The starting design was a 93-residue helical minibinder that lay with its first helix against the bacterial ribonuclease VapC. Every structure and outcome described here is a computer prediction of the interface, with no laboratory measurement behind it.

Target sequence: MILIDTSVWISLYRKDKAEIGQKMWALTAANEAALCGQVWVEFVGGFRKKDQRKEYEKLLKAYPFLDTSREAYEKAAEFLANHPRLGAGDAIIAATAVTQKVPLLTLDHDFKVLEKEGLEIISSAP

Starting binder: DEDEDEDEEDEDEKLDKLVKQVERLLFLSKMLNDGNIEKIAKEIMKFLENNLKKENLEKFAKRFVKLLEKHLGEDYKEIRDKLIEKIEKQAKN

Computed backbone of the complex, before any changes:
Amino acid sequence: MILIDTSVWISLYRKDKAEIGQKMWALTAANEAALCGQVWVEFVGGFRKKDQRKEYEKLLKAYPFLDTSREAYEKAAEFLANHPRLGAGDAIIAATAVTQKVPLLTLDHDFKVLEKEGLEIISSAP
Amino acid sequence: DEDEDEDEEDEDEKLDKLVKQVERLLFLSKMLNDGNIEKIAKEIMKFLENNLKKENLEKFAKRFVKLLEKHLGEDYKEIRDKLIEKIEKQAKN
């Protein structure tokens, strides 16, 4: 399982990176792509139109879902304390990946600082 | 006989997993192709040809129809109908 960050879902929506579309197809076909609650809120919450939100919830419901545990929230708070410029959402996503022992696929360079904290980031290269 | 029953059960589990995989791919493909029915059907059919024996295509089609009845109204009916058309054509070759 690979946790798919919000930036990847946004890139798929915008169709701005063909290699991300191809990567997500392969991961989806192999049943290796997953999401978490923070990704859901960030991606779906970005749509002002109710019909779009309903449509993208159908998409996300089809994917495996990784729970964010109490341990993950404790870890996310530690990430924020150690990296003050990190967003709370990014900390929660990263902590979910770390506690679930899965890598993160992301286009957001802000996660790079968390590799020292045990976050495995999937290469964008094919 | 019992070996045949075990093999059939394993194929049924594979078909169920494949239908769920196709559901995910269908939603993704619809987003990536801006709802273009022919492109979506082509992508899904190519995936099926690589992942499913020809003799199981009609079994897949029956399970796939059941899946769409659970989830979706008219938005996916055209895609479903196009896919079933392609599956039936391939199954008779």

Along that helix, Leu25 and Leu28 rested on the target's Trp25 and Thr28, Phe27 lay across its Lys58, Leu59 and Ala62, and Met31 nestled among its Leu12, Tyr13, Tyr56 and Leu59. Polar contacts flanked this largely hydrophobic core. The binder's Arg24 hydrogen-bonded to the target's Asn31 and Ala62 backbone, while its Lys30 and Asp34 formed salt bridges with the target's Glu55 and Lys15, respectively.

Each variant carried swaps in the binder and was compared with the parent, meaning the best design up to that point.

## Variant 1: positions 24 and 47

With arginine 24 to lysine and phenylalanine 47 to leucine, predicted binding was weaker. Lys24 still hydrogen-bonded to the target's Asn31 but lost the bond to its Ala62 backbone, perhaps because an amine spans less ground than arginine's guanidinium group. On the second helix, the smaller Leu47 only grazed the target's Ala29, where phenylalanine had packed.

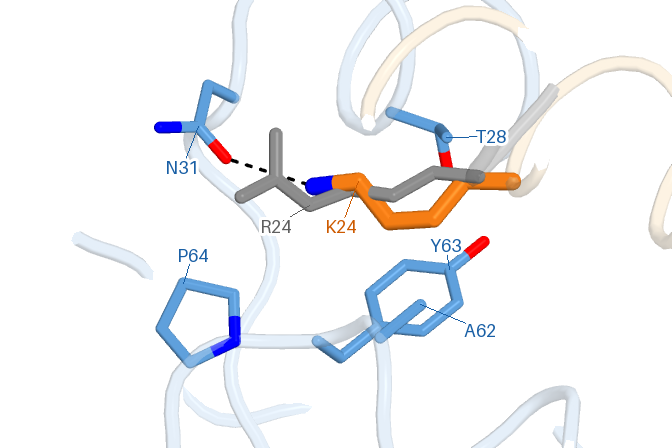
Arginine 24 to lysine near target Asn31 and Ala62, with the old side chain gray, the new one orange and target residues blue. Here and below, any dashes link polar atoms that lie close in one sampled model; the text follows the consensus of the predictions, so the two can differ.

## Variant 2: positions 27 and 30

Phenylalanine 27 to leucine and lysine 30 to tyrosine made predicted binding much stronger. Leu27 kept only the target's Leu59 as a partner, and Tyr30 gave up the salt bridge, scarcely reaching the target's Glu55. These losses do not explain the gain, but the binder's Arg24 now packed against the target's Tyr63 and Pro64, so the helix may have settled better. This variant became the parent.

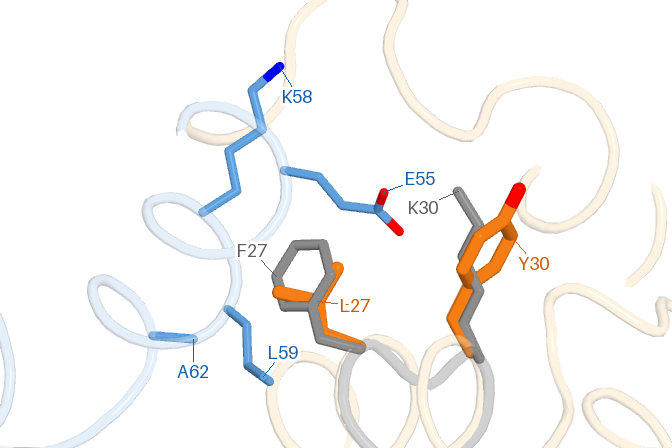
Phenylalanine 27 to leucine and lysine 30 to tyrosine, beside target Glu55, Lys58, Leu59 and Ala62.

## Variant 3: positions 23 and 25

Glutamate 23 to methionine, with leucine 25 to valine, was computed to be highly unfavorable. Glu23 had leaned on the target's Ala62, whereas Met23 found no lasting partner. Val25 kept leucine's neighbors, the target's Trp25, Thr28 and Ala29, though a shorter side chain may fit them less snugly. The binder's Arg24 also lost its newly gained packing.

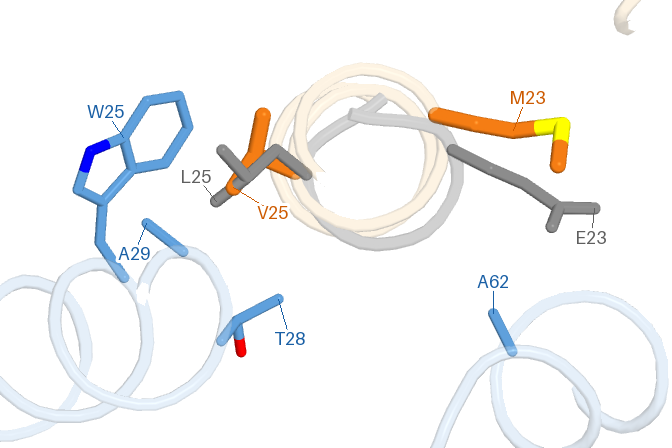
Leucine 25 to valine and glutamate 23 to methionine, with target Trp25, Thr28, Ala29 and Ala62.

## Variant 4: positions 31 and 34

Predicted binding was far weaker after methionine 31 to aspartate and aspartate 34 to alanine. Asp31 traded methionine's hydrophobic packing for a hydrogen bond to the target's Tyr56, and Ala34 could not keep the salt bridge to the target's Lys15. Placing a charge among greasy side chains and removing an ion pair could each have been costly.

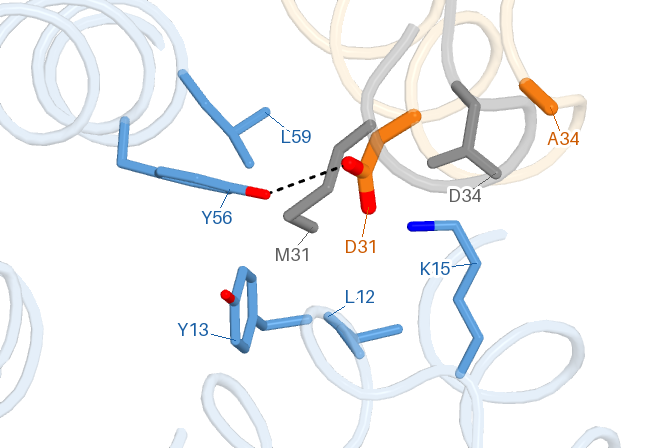
Methionine 31 to aspartate and aspartate 34 to alanine, near target Leu12, Tyr13, Lys15, Tyr56 and Leu59.

## Variant 5: positions 17 and 21

Lysine 17 to glutamate and glutamine 21 to valine gave stronger predicted binding. Glu17 hydrogen-bonded to the target's Asn31, which lysine had hardly reached; a carboxylate is a good acceptor for an amide. Val21 exchanged glutamine's bond to the target's Ala29 backbone for packing on that residue and Asn31. Either swap could have helped, and both joined Leu27 and Tyr30 in the new parent.

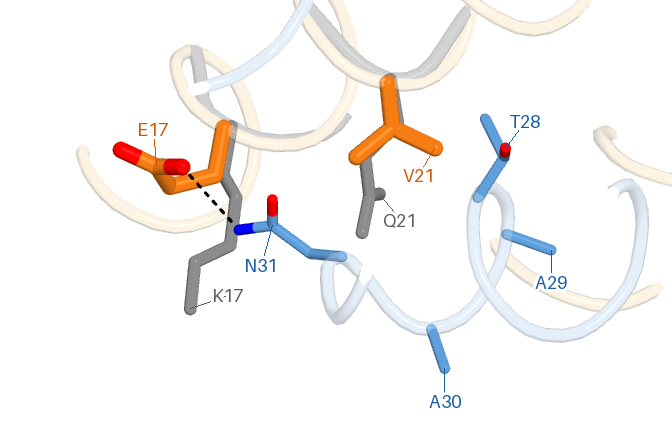
Glutamine 21 to valine and lysine 17 to glutamate, facing target Ala29 and Asn31.

## Variant 6: positions 13 and 31

Predicted binding was essentially unchanged by glutamate 13 to lysine and methionine 31 to valine. Position 13 stayed clear of the target. Val31 retained packing on the target's Tyr56 and the parent's backbone bond to Lys15, but lost Leu12, Tyr13 and Leu59. The binder's Leu28 picked up the target's Leu12, which may have compensated. The parent was kept.

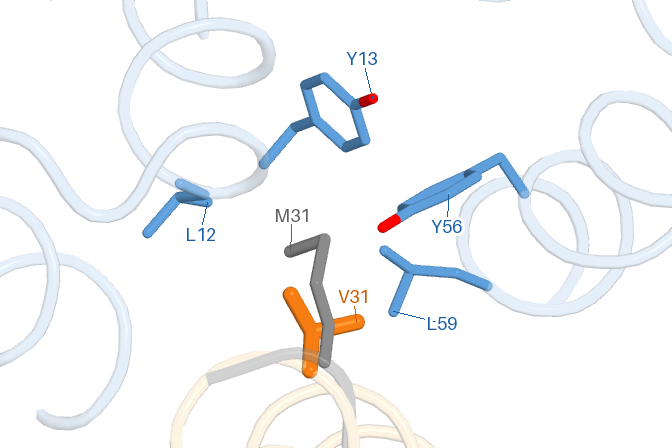
Methionine 31 to valine, among target Leu12, Tyr13, Tyr56 and Leu59.

## Variant 7: positions 33 and 60

Asparagine 33 to phenylalanine and phenylalanine 60 to threonine left predicted binding much weaker. Phe33 gained a contact with the target's Trp25, but the binder's Arg24, Met31 and Leu32 each lost some packing. Position 60, on the third helix, had no stable target contact before or after, so losing its ring may have unsettled the binder's own fold.

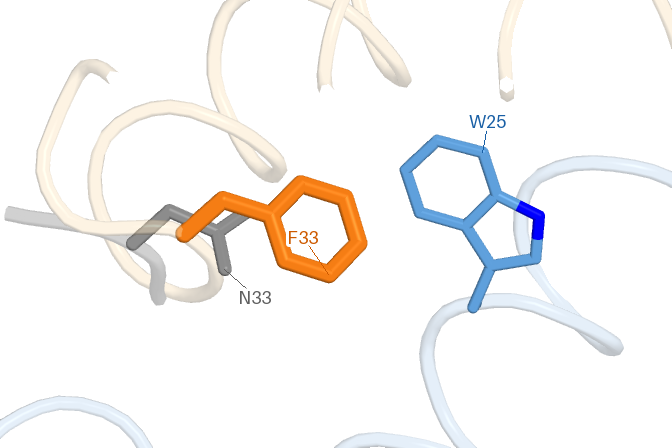
Asparagine 33 to phenylalanine, next to target Trp25.

## Variant 8: positions 29 and 31

The pairing of serine 29 to leucine with methionine 31 to tryptophan was computed to be unfavorable. Leu29 packed on the target's Trp25, which serine had only brushed. Trp31 reached the target's Phe43 and kept Tyr56 and Leu59, but lost Leu12 and Tyr13. The rigid ring may have fitted this pocket less well than flexible methionine.

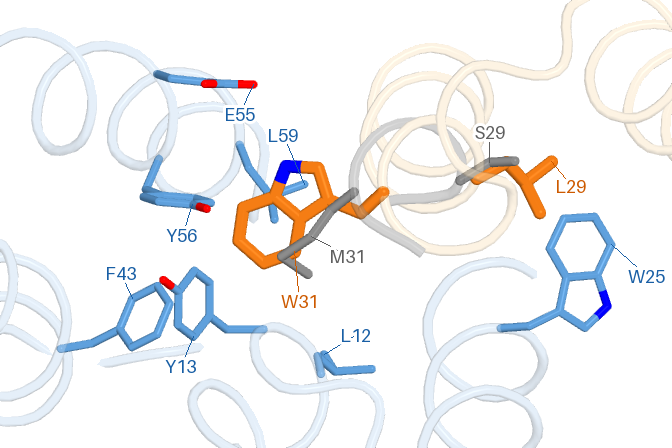
Methionine 31 to tryptophan and serine 29 to leucine, with target Leu12, Tyr13, Trp25, Phe43, Tyr56 and Leu59.

## Variant 9: positions 29 and 31

Serine 29 to glutamine and methionine 31 to alanine sharply weakened predicted binding. Gln29 also reached the target's Trp25, but Ala31 retained only the backbone bond to the target's Lys15. Unlike valine, alanine did not pack on Tyr56, and probably left the target's pocket too empty.

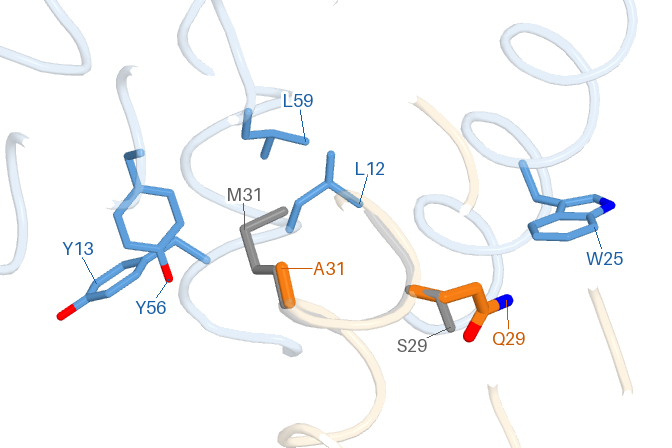
Methionine 31 to alanine and serine 29 to glutamine, near target Leu12, Tyr13, Trp25, Tyr56 and Leu59.

## Variant 10: positions 25 and 31

Leucine 25 to asparagine, alongside methionine 31 to glutamate, was computed to be very unfavorable. Asn25 added hydrogen bonds to the backbone of the target's Trp25 and Ala29. Glu31 bonded to the target's Tyr56 and paired with Lys15, but sat near the like-charged Glu55 and shed most of methionine's packing. The new bonds apparently could not repay the cost of pulling polar groups out of water.

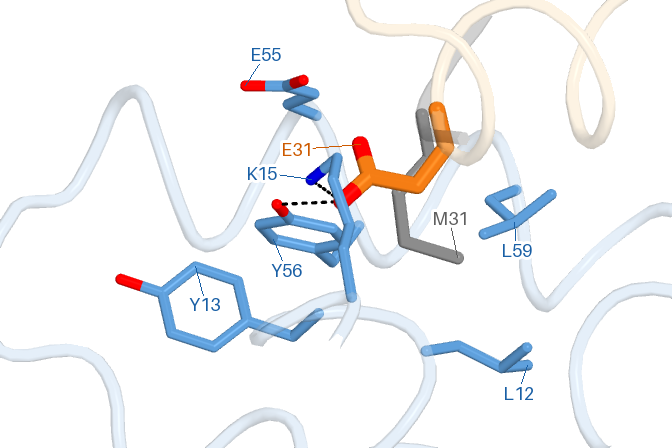
Methionine 31 to glutamate, surrounded by target Lys15, Glu55, Tyr56 and Leu59.

## Variant 11: positions 32 and 43

Weaker predicted binding followed leucine 32 to asparagine and glutamate 43 to aspartate. Leu32 had packed on the target's Leu12, which the polar Asn32 merely skimmed, and the binder's Met31 lost the target's Tyr13. Since Asp43 still met the target's Trp25, position 32 seemed the likelier cause.

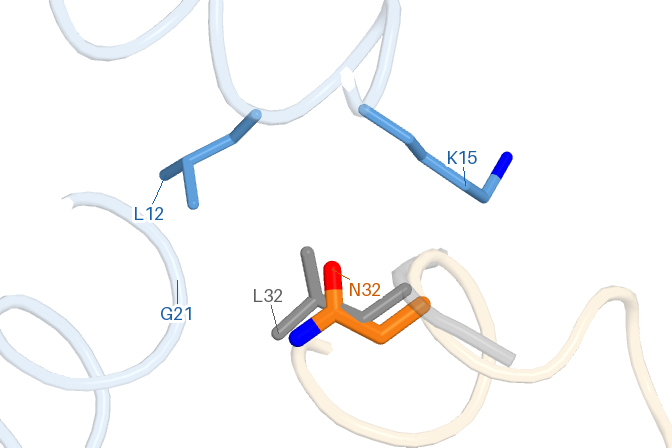
Leucine 32 to asparagine, near target Leu12, Lys15 and Gly21.

## Variant 12: positions 28 and 32

With leucine 28 to aspartate and leucine 32 to alanine, predicted binding fell steeply. Asp28 left the target's Met24 for Leu12, Trp25 and Thr28, bringing a charge into largely nonpolar surroundings. Ala32 still touched the target's Leu12, though with less surface to offer. The binder's Arg24 also lost its bond to the target's Ala62 backbone.

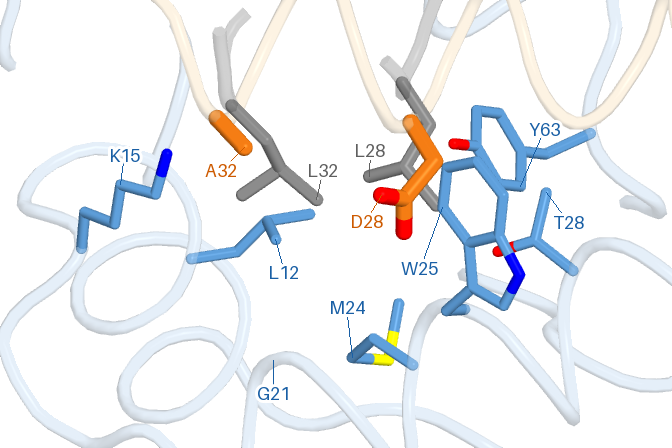
Leucine 28 to aspartate and leucine 32 to alanine, with target Leu12, Met24, Trp25 and Thr28.

## Variant 13: positions 28 and 32

Leucine 28 to isoleucine and leucine 32 to arginine produced far weaker predicted binding. Ile28 kept the target's Met24 and added Leu12, Trp25 and Thr28. Arg32 left the target's Leu12 for Trp25 and the Gly21 backbone, while the binder's Met31 lost its bond to the target's Lys15. The charged arginine may have displaced this end of the helix, though isoleucine's branching could also have contributed.

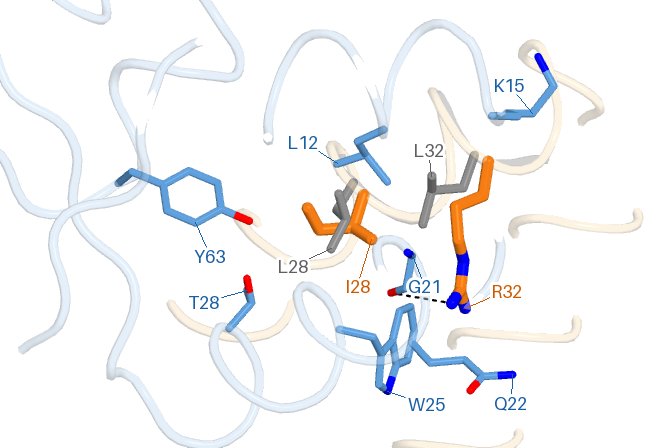
Leucine 28 to isoleucine and leucine 32 to arginine, beside target Leu12, Lys15, Gly21 and Trp25.

## Variant 14: positions 25 and 32

Together, leucine 25 to arginine and leucine 32 to tryptophan were computed to be strongly unfavorable. The binder could not be placed reliably, so no new contacts could be read. Both leucines had lain directly against the target, and larger side chains may not have had room.

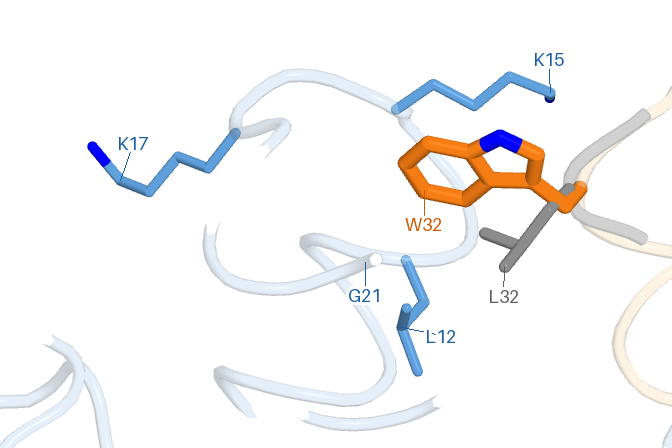
Leucine 32 to tryptophan, with target Leu12, Lys15, Lys17 and Gly21.

## Variant 15: positions 43 and 75

Predicted binding was much weaker with glutamate 43 to tryptophan and aspartate 75 to threonine. Trp43 packed on the target's Trp25, as glutamate had. In a binder loop, Thr75 replaced a salt bridge to the target's Lys58 with a neutral hydrogen bond. That lost attraction may have mattered, but the contacts hardly explain so large a drop.

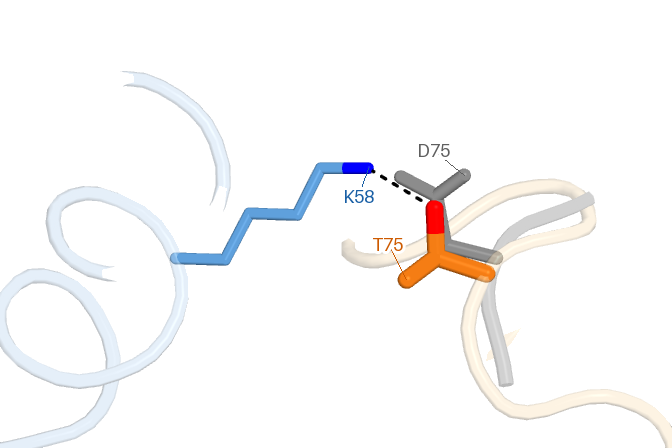
Aspartate 75 to threonine, opposite target Lys58.

## Variant 16: positions 25 and 76

Leucine 25 to tryptophan and tyrosine 76 to histidine greatly weakened predicted binding. The modelled arrangement was too uncertain to assign contacts. The parent's Tyr76 had only brushed the target's Glu55, so crowding at position 25, against the target's Trp25, Thr28 and Ala29, was the more plausible cause.

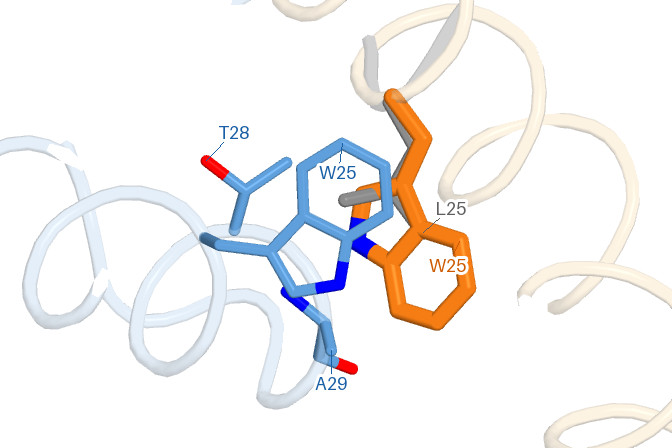
Leucine 25 to tryptophan, with target Trp25, Thr28 and Ala29.

## Variant 17: positions 31 and 34

Methionine 31 to alanine, this time with aspartate 34 to lysine, was computed to be unfavorable. Ala31 again gave up the pocket, and Lys34 lost the salt bridge to the target's Lys15, whose charge it now shared. The contacts do not show why this cost less than alanine paired with Gln29.

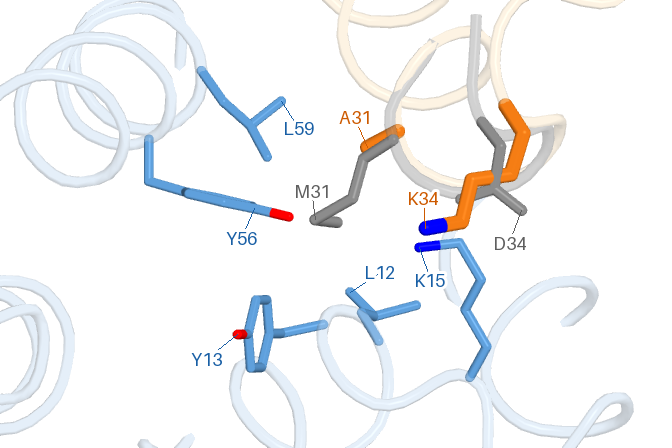
Methionine 31 to alanine and aspartate 34 to lysine, near target Leu12, Tyr13, Lys15, Tyr56 and Leu59.

## Variant 18: positions 24 and 31

After arginine 24 to histidine and methionine 31 to phenylalanine, predicted binding was far weaker. The shorter His24 lost arginine's hydrogen bonds to the target's Asn31 and Ala62. Phe31 kept methionine's packing partners and added the target's Phe43, but lost the backbone bond to Lys15. A well-filled pocket apparently could not offset the missing bonds.

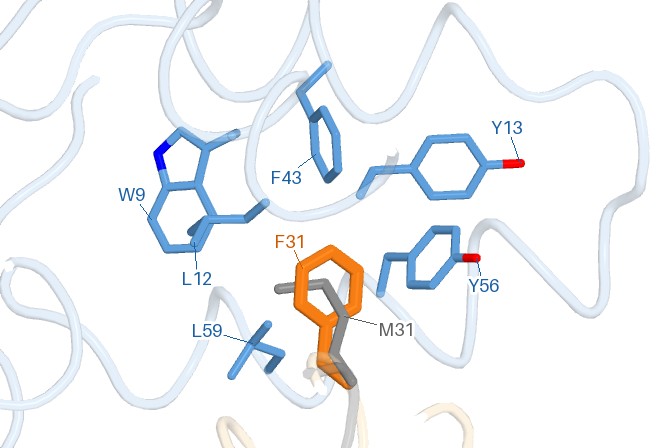
Methionine 31 to phenylalanine, among target Leu12, Tyr13, Phe43, Tyr56 and Leu59.

## Variant 19: positions 23 and 31

Glutamate 23 to aspartate and methionine 31 to tyrosine were computed to be highly unfavorable. The shorter Asp23 scarcely reached the target's Ala62. Tyr31 hydrogen-bonded to the target's Glu55 but lost Leu12 and Tyr13, as though its hydroxyl had drawn the ring away from that side of the pocket.

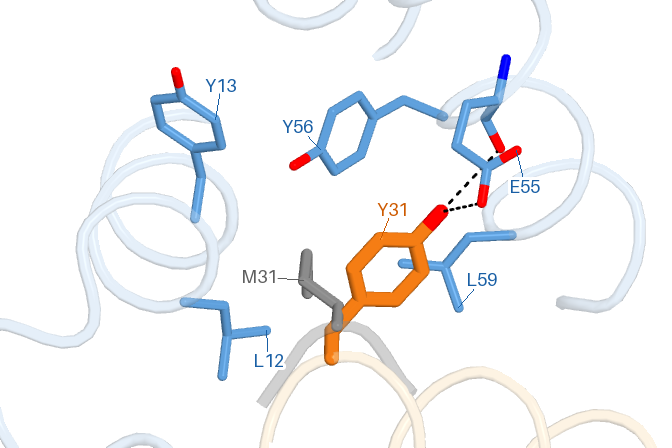
Methionine 31 to tyrosine, with target Leu12, Tyr13, Glu55, Tyr56 and Leu59.

## What the target wanted

The best design overall was variant 5, carrying Glu17, Val21, Leu27 and Tyr30. Its interface was confidently modelled, and its predicted binding was much stronger than the starting design's.

Final binder: DEDEDEDEEDEDEKLDELVKVVERLLLLSYMLNDGNIEKIAKEIMKFLENNLKKENLEKFAKRFVKLLEKHLGEDYKEIRDKLIEKIEKQAKN

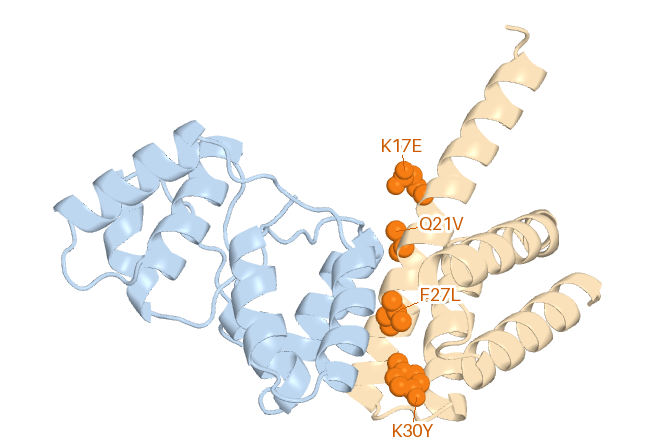
The final complex, with the target pale blue, the binder pale orange and the side chains changed from the start as orange spheres.

Because swaps came in pairs, any single position's role remained an inference. The predictions favored a first helix bearing medium-sized hydrophobic side chains: Leu25 against the target's Trp25, Thr28 and Ala29, Leu27 on its Leu59, Leu28 on its Met24, and Leu32 on its Leu12. In the pocket by the target's Tyr56, they favored methionine at binder position 31, with valine tolerated.

Around that core, they favored Arg24 bonding to the target's Asn31 and Ala62, Glu17 and Val21 also meeting Asn31, and Glu23 reaching Ala62. Aspartates at binder positions 34 and 75 suited the target's Lys15 and Lys58.

The predictions argued against polar or charged side chains at binder positions 25, 28, 31 and 32, aromatic rings at 25, 31 and 32, and trimming those positions as far as valine at 25 or alanine at 31 and 32. Extra contacts alone were a poor guide, and preserving the fit of the hydrophobic core appeared to matter more.